# Editing a minibinder against an Aha1-like domain protein from Tenacibaculum

The target is the Activator of Hsp90 ATPase homologue 1/2-like C-terminal domain-containing protein from Tenacibaculum.

Target sequence: MKPVIVTRIINKSKSEVWNTITNHSKMIQWFFNNIPDFKPEVGFTTEFNVNSGERNFLHVWRVTEVNPQNKIVCEWKYPEYVDKSLWVTFELKKISTNSTEFKVEALGIEYFESFNIPEFKRESCEGGWSYFSDNLKSYLEK

Starting binder sequence: SVREVVERAVEELERSGAAELYGFLRQLVERAEAGEDSEQLRRQLRFFAEKYGPVFEELYRELFR

Folding the sequences together gives this model.
Amino acid sequence: MKPVIVTRIINKSKSEVWNTITNHSKMIQWFFNNIPDFKPEVGFTTEFNVNSGERNFLHVWRVTEVNPQNKIVCEWKYPEYVDKSLWVTFELKKISTNSTEFKVEALGIEYFESFNIPEFKRESCEGGWSYFSDNLKSYLEK
Amino acid sequence: SVREVVERAVEELERSGAAELYGFLRQLVERAEAGEDSEQLRRQLRFFAEKYGPVFEELYRELFR
Repeated sequence: MKPVIVTRIINKSKSEVWNTITNHSKMIQWFFNNIPDFKPEVGFTTEFNVNSGERNFLHVWRVTEVNPQNKIVCEWKYPEYVDKSLWVTFELKKISTNSTEFKVEALGIEYFESFNIPEFKRESCEGGWSYFSDNLKSYLEK
Repeated sequence: SVREVVERAVEELERSGAAELYGFLRQLVERAEAGEDSEQLRRQLRFFAEKYGPVFEELYRELFR
């Protein structure tokens, strides 16, 4: 399977970026606003709906890996569609004291492309992560 | 009308390969229509205009008039 990858350089420390991508109250400032809770702990789960007008997408998340300050992996399921998973990884690398590389990797989009709906196209997955990664960068850099 | 502009904005997201954002855009519009006028909401809607073009500038103007 081929991952969707989006990368941005954020002019903030790795610690600041990590806190923003893993702290619930900050997460909802750049990401989906209706995420009910989040903890960067293996086994943490949460659920929320995103209604696109024509379709509903129940998001079910489970945190599967945490390397503090560096990497978090979250299993994303859309149980209304298929019992398959997207594996979403946020990975941080220090560029300098006040500059961090943020990378999103989403693996498994192929399981969802067969539904032939716009929301599950590979380009849509990339477009969504591009938007949210830019929103994260803007939120952090003000 | 806001509805008509939203329909065109959704079509633009589809043309841009960003259909995954349909639901998020609708959430932002619903918040604005319920009367929210926050820096965070304005920033998120402005980002749609920066990334996806002038229909989102029109939407921004309709929502915050």

All structures and outcomes here are computational predictions, untested by experiment.

1. The first design makes the edit F47Y and is predicted to bind much worse than the starting binder, which remains the baseline. Phe47, on the binder's third helix, lies against the target's Tyr131, Asp134, Asn135 and Ser138. Tyrosine adds only a hydroxyl, which needs room and a polar partner, but the variant cannot be placed reliably on the target, so the cause is unclear.

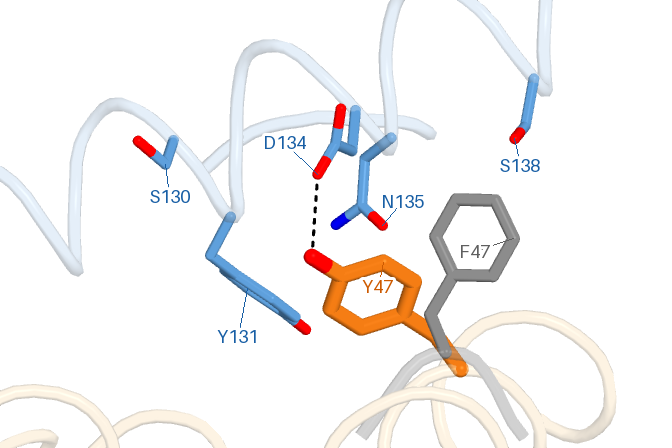
The F47Y edit near the target's Tyr131, Asp134, Asn135 and Ser138, with the old side chain gray, the new one orange and target residues blue. Each close-up shows one of several predicted models, with close polar atoms joined by dashes; the text follows the consensus of the predictions, so the two can differ.

2. With A19G, L28Y and Q40V together, predicted binding is much worse. In the baseline, the binder's Ala19 rests on the target's Pro118 and hydrogen-bonds through its backbone to Ser124, while the binder's Leu28 and Gln40 only graze the target. Glycine could loosen the start of the second helix, but no dependable complex emerges and no single edit can be blamed.

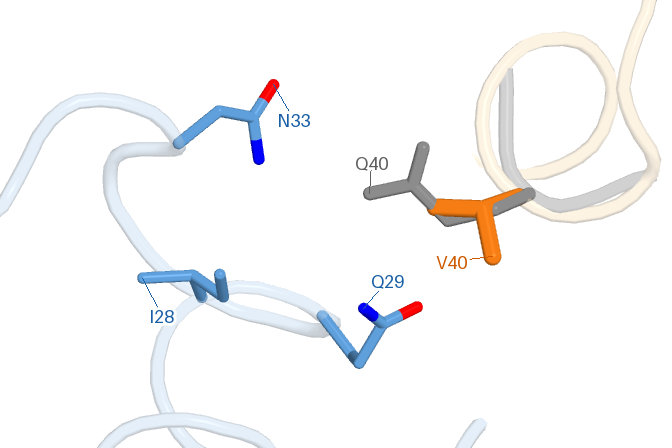
The Q40V edit, overlaid on the baseline pose, near the target's Ile28, Gln29 and Asn33.

3. Q44R is predicted to bind much worse. Gln44, on the binder's third helix, hydrogen-bonds to the backbone of the target's Gln29, and its own backbone bonds to the target's Tyr131. The arginine variant has no well-defined position on the target. A longer, charged side chain may be unable to reproduce the fit of the neutral amide.

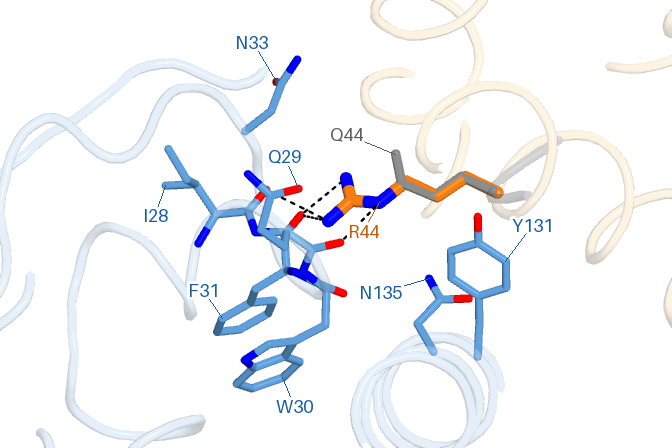
The Q44R edit among the target's Gln29, Trp30, Tyr131 and Asn135.

4. The edit L28M gives a design predicted to bind worse. Leu28, on the binder's second helix, brushes the target's Asn33, whereas methionine brushes Tyr131. Nearby, the binder's Arg26 loses contact with the target's Ser52 and Gly53, and the binder's Arg31 loses its hydrogen bond to the target's Asn33. The edit seems to unsettle its neighbours while gaining little itself.

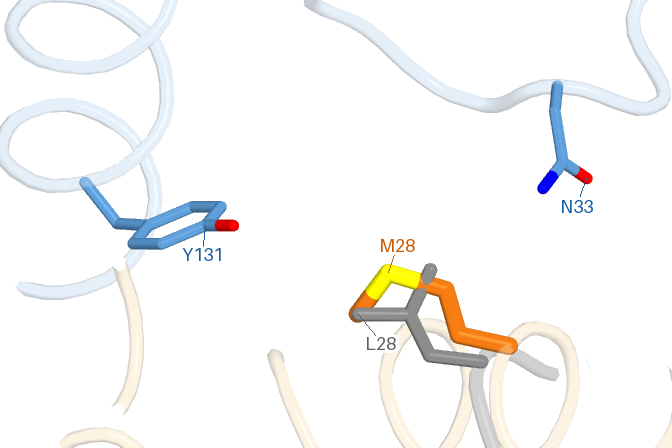
The L28M edit beside the target's Asn33 and Tyr131.

5. For E20D, the prediction is much worse binding. Glu20, near the start of the binder's second helix, lies against the target's Ser124 and hydrogen-bonds to it through the backbone. The variant yields no trustworthy complex. Aspartate keeps the charge but holds it closer to the main chain, possibly leaving too little nonpolar stalk to cover this surface.

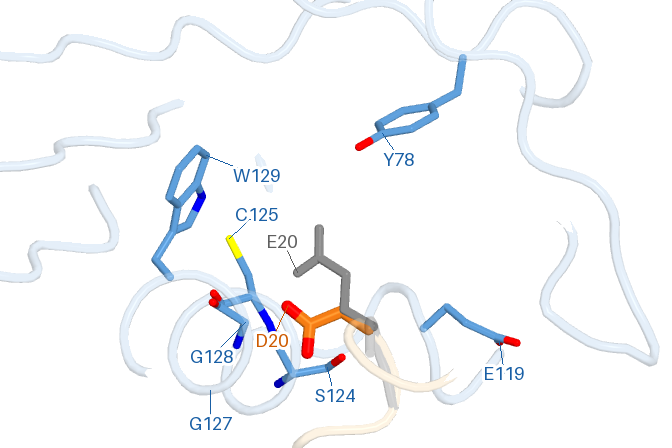
The E20D edit, overlaid on the baseline pose, near the target's Glu119, Ser124, Cys125 and Gly128.

6. Combining F24E, Q44Y and F47Y is predicted to make binding much worse, and the binder's placement becomes uncertain. Phe24, on the binder's second helix, normally meets the target's Phe32, Tyr131 and Phe132, an aromatic patch where a carboxylate would be costly to bury. The design also removes the binder's Gln44 amide and repeats the edit of design 1, so there are several plausible causes.

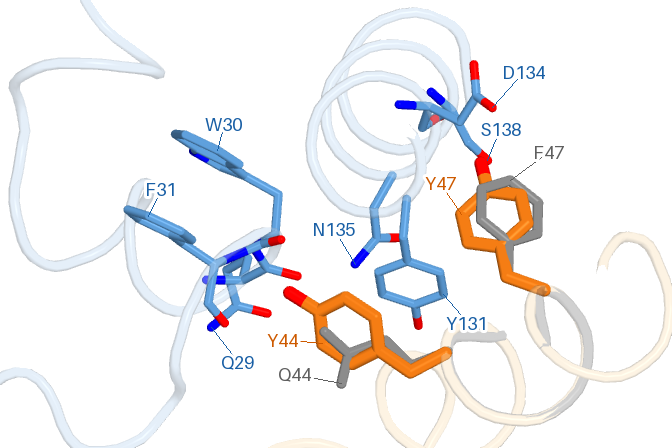
The Q44Y and F47Y edits, overlaid on the baseline pose, near the target's Gln29, Tyr131, Asp134 and Asn135.

7. The design carrying V5I, E20M and F47Y is predicted to bind better and becomes the baseline. Position 5, on the binder's first helix, has no lasting target contact before or after. Met20 keeps the backbone bond to the target's Ser124 and extends the packing to Cys125 and Gly128, as suits a flexible, nonpolar chain. The binder's Tyr47 lies against the target's Tyr131 and Asp134 and hydrogen-bonds to the latter, although the binder's Arg43 loses its bond to the target's Asn135. No edit can take sole credit, but comparison with design 1 shows that the effect of F47Y depends on the surrounding sequence.

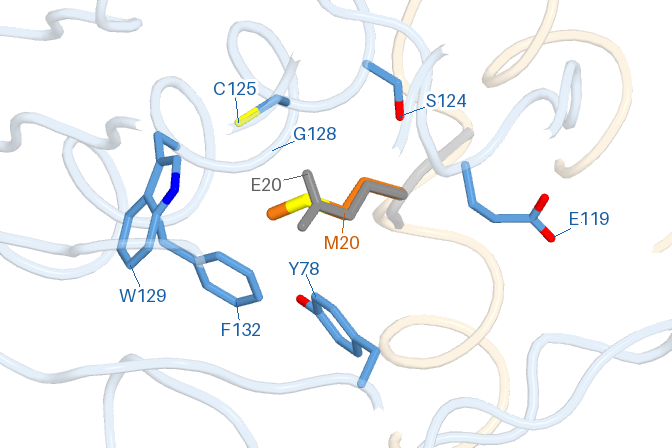
The E20M edit among the target's Glu119, Ser124, Cys125, Gly128 and Phe132.

8. G23I is predicted to bind much worse than the new baseline. Gly23, on the binder's second helix, skims the target's Val50, Asn51 and Ser52, and isoleucine makes fuller contact with Val50 and Ser52. However, the binder's Leu21 loses the target's Gly128 and Phe132, and the binder's Gln27 loses its hydrogen bond to the target's Asn34. The branched side chain probably wedges the helix away from its other partners.

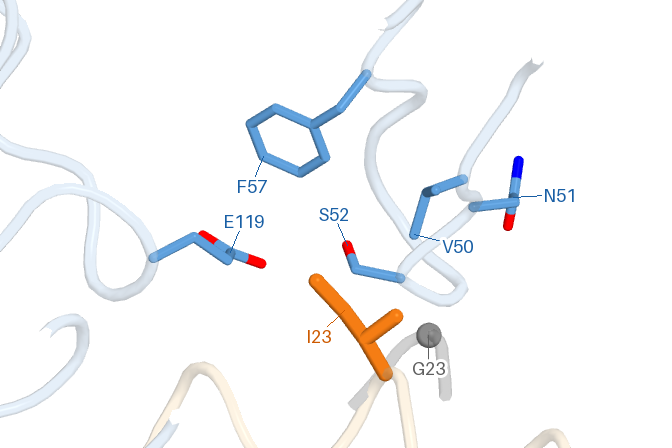
The G23I edit beside the target's Val50, Asn51 and Ser52.

9. With F48L, predicted binding is about the same, and the baseline keeps Phe48. Both side chains reach from the binder's third helix to the target's Tyr131, though the binder's Lys51 loses contact with the target's Ser130 in the variant. Hydrophobic cover apparently suffices here, with or without a ring.

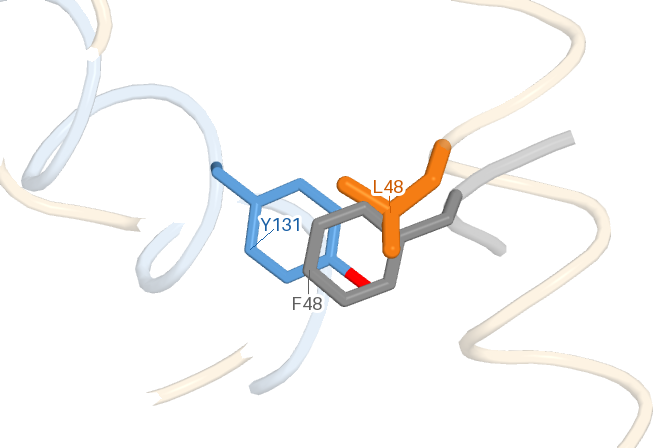
The F48L edit next to the target's Tyr131.

10. Q40L, Q44W and F48R together are predicted to bind much worse. In the baseline, the binder's Gln40 and Gln44 both hydrogen-bond to the backbone of the target's Gln29, and the binder's Phe48 covers the target's Tyr131. The edits remove both amides and put a charge at a hydrophobic contact. Any of these could matter, as the model finds no convincing arrangement to inspect.

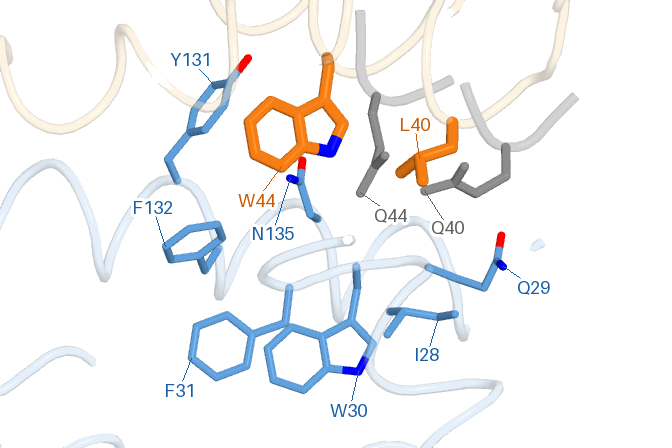
The Q44W and Q40L edits near the target's Gln29, Trp30, Tyr131 and Asn135.

11. The edit F24P is predicted to improve binding and is carried forward. The binder's Phe24 touches the target's Phe32, Tyr131 and Phe132, and proline retains the latter two. The binder's Ala19 gains the target's Glu119, while the binder's Leu21 and Gln40 lose some packing. These contacts do not explain the gain. Proline often disrupts helices, but here its compact, nonpolar ring may let the helix settle differently against the aromatic patch.

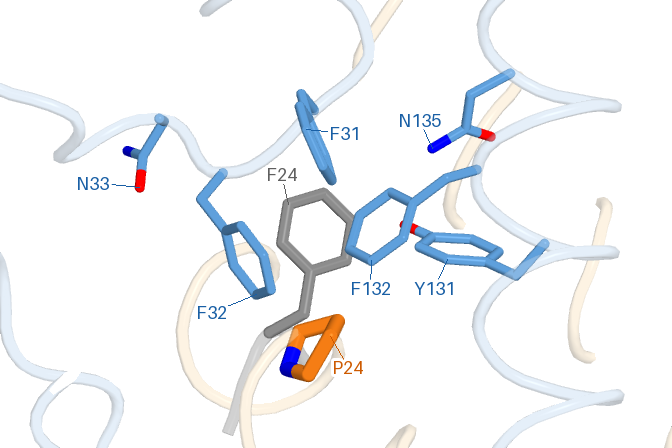
The F24P edit near the target's Phe32, Tyr131 and Phe132.

12. Made on its own, L28Y is predicted to bind much worse. The binder's Leu28 only grazes the target's Tyr131, whereas tyrosine presses against it and forms a hydrogen bond. Neighbouring contacts rearrange: among other shifts, the binder's Pro24 moves from the target's Tyr131 to Phe32, and the binder's Gln44 loses the target's Asn135. As with methionine in design 4, replacing this leucine appears to disturb the fit around it.

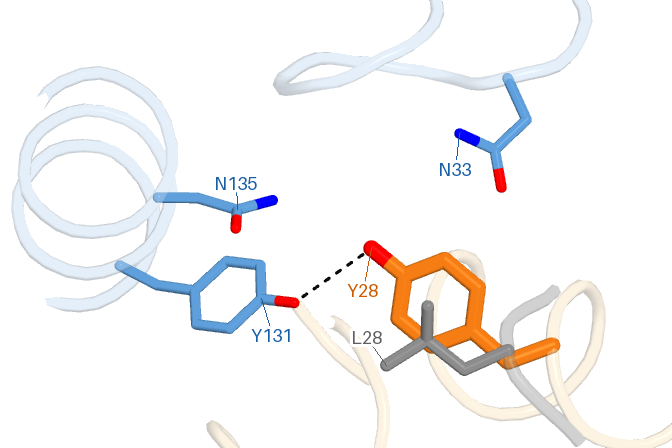
The L28Y edit near the target's Asn33, Tyr131 and Asn135.

13. Predicted binding is much worse with A18L, Q27I and Q44V. Leu18, in the binder's first loop, hardly engages the target more than alanine does. The binder's Ile27 cannot make the glutamine's hydrogen bond to the target's Asn34. The binder's Val44 touches the target's Tyr131 and Asn135 but lacks the bond to the Gln29 backbone. Trading polar bonds for hydrophobic contact is a likely cost, though the edits are not separated.

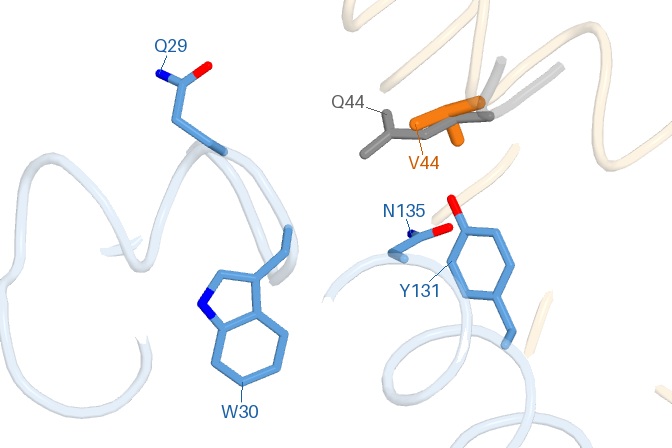
The Q44V edit among the target's Gln29, Trp30, Tyr131 and Asn135.

14. A design with G23N, P24W and Q44Y is predicted to bind much worse. Each edit enlarges a binder residue facing the target: Gly23 by the target's Val50 to Ser52, Pro24 by Tyr131 and Phe132, and Gln44 by Gln29 and Asn135. Crowding is plausible, but the modelled complex is too uncertain to confirm it.

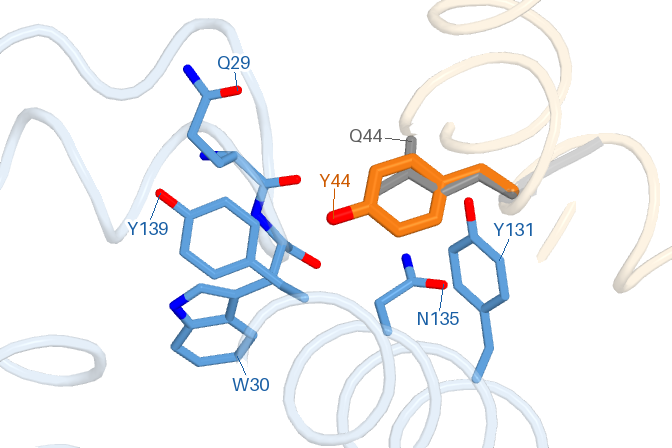
The Q44Y edit, overlaid on the baseline pose, near the target's Gln29, Tyr131, Asn135 and Tyr139.

15. A18S, R43D and Y47F give much worse predicted binding. The binder's Ser18, like alanine, only skirts the target's Ser124. On the binder's third helix, Asp43 replaces the arginine's hydrogen bond to the target's Ser138 with a salt bridge to Lys142, and Phe47 keeps its packing but loses the hydrogen bond to the target's Asp134. The binder's Lys51 pairs with that aspartate while approaching the target's like-charged Arg8, and the binder's Pro24 leaves the target's Tyr131. The new salt bridges evidently do not make up for the other changes.

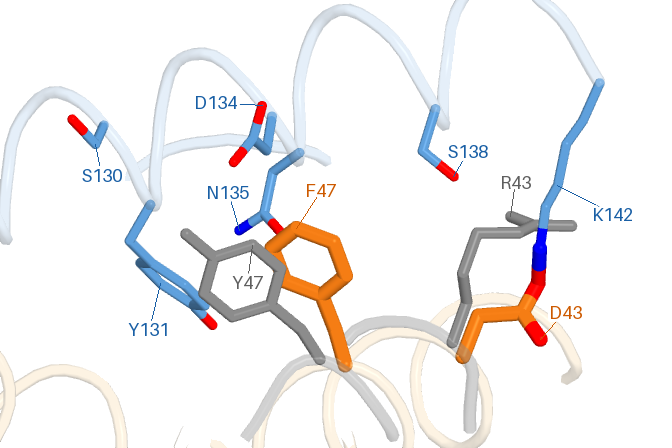
The Y47F and R43D edits near the target's Tyr131, Asp134, Ser138 and Lys142.

16. The combination of R26T, Q44N and F48V is predicted to bind much worse. All three shorten binder side chains. Thr26 gives up the arginine's contact with the target's Ser52 and Gly53, while Val48 still meets the target's Tyr131. Asn44 keeps an amide and touches the target's Asn135, but no longer bonds to the Gln29 backbone. Lost reach may be the problem, despite some contacts gained elsewhere.

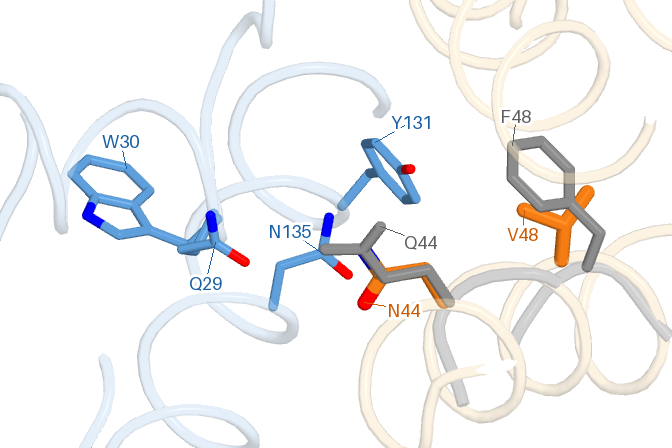
The Q44N and F48V edits near the target's Gln29, Trp30, Tyr131 and Asn135.

17. Y22V is predicted to bind better and joins the baseline. Tyr22, on the binder's second helix, contacts the target's Ser52 and Glu119, and valine keeps only Ser52. The binder's Met20 and Pro24 also lose some packing, and its Glu14 approaches the target's like-charged Glu54. The contacts do not account for the improvement, though a smaller side chain may fit more easily beside the target's Ser52 loop.

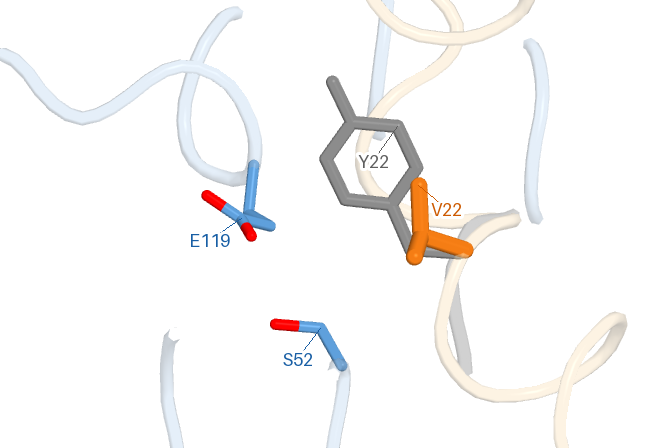
The Y22V edit beside the target's Ser52 and Glu119.

18. S16R leaves predicted binding essentially unchanged and is not adopted. At the end of the binder's first helix, serine and arginine alike make only glancing contact with the target's Glu123. No salt bridge forms, suggesting that the position is too peripheral for the added charge to help.

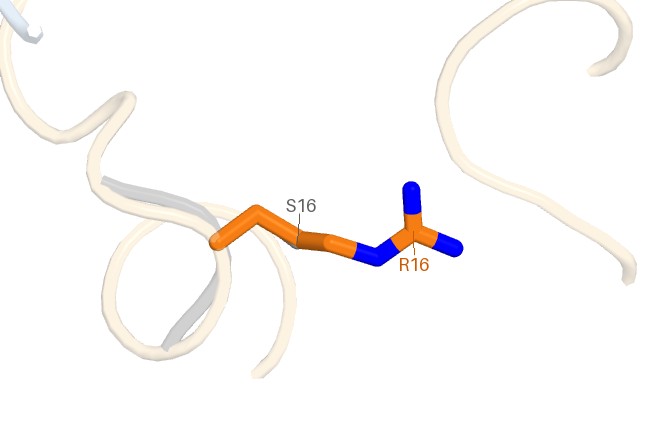
The S16R edit, with no target residue close enough to be drawn.

19. With L21F, the binder is predicted to bind much worse. Leu21, on its second helix, fits against the target's Gly128 and Tyr131. Glycine leaves a shallow hollow on a helix surface, and a rigid phenyl ring may not fit where leucine does. This remains an inference, since the variant has no reliable placement.

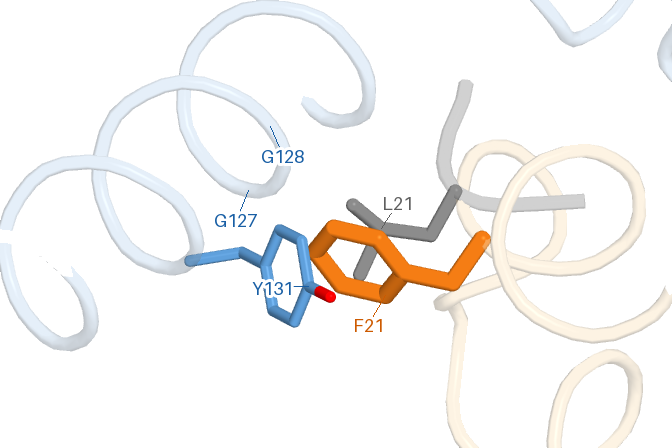
The L21F edit beside the target's Gly127, Gly128 and Tyr131.

The best design overall is design 17, which carries V5I, E20M, Y22V, F24P and F47Y. It has a confidently modelled interface and is predicted to bind much better than the starting binder.

Final binder sequence: SVREIVERAVEELERSGAAMLVGPLRQLVERAEAGEDSEQLRRQLRYFAEKYGPVFEELYRELFR

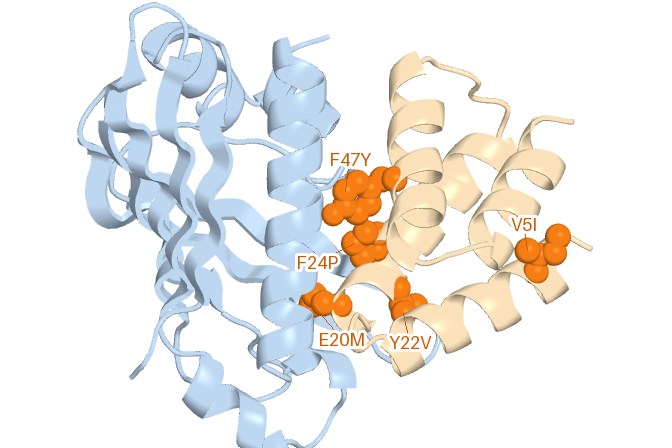
The whole final complex, with the target pale blue, the binder pale orange and the side chains that differ from the start as orange spheres.

The predictions favor a binder whose second and third helices lie against the target's helical stretch from Pro118 to Tyr139. The backbone of binder residues 17, 19 and 20 hydrogen-bonds to the target's Ser124. Beside this anchor, the favored binder side chains are nonpolar and closely sized: methionine at 20, leucine at 21, valine at 22 and proline at 24, with glycine leaving clearance at 23. Binder position 48 accepts phenylalanine or leucine against the target's Tyr131, and position 28 does best as leucine.

Around these contacts, the predictions favor polar groups with enough reach. The binder's Gln40 and Gln44 bond to the backbone of the target's Gln29, and every design that replaces Gln44 is predicted to bind much worse, although only arginine is tested alone. The binder's Arg26, Gln27 and Arg43 bond to the target's Ser52, Asn34 and Ser138, respectively. The binder's Tyr47 bonds to the target's Asp134, but is favored only in a sequence that also has Ile5 and Met20. The predictions argue against added bulk at binder positions 21, 23 and 28, against aspartate at 20, and against gaining a local contact at the expense of the surrounding fit.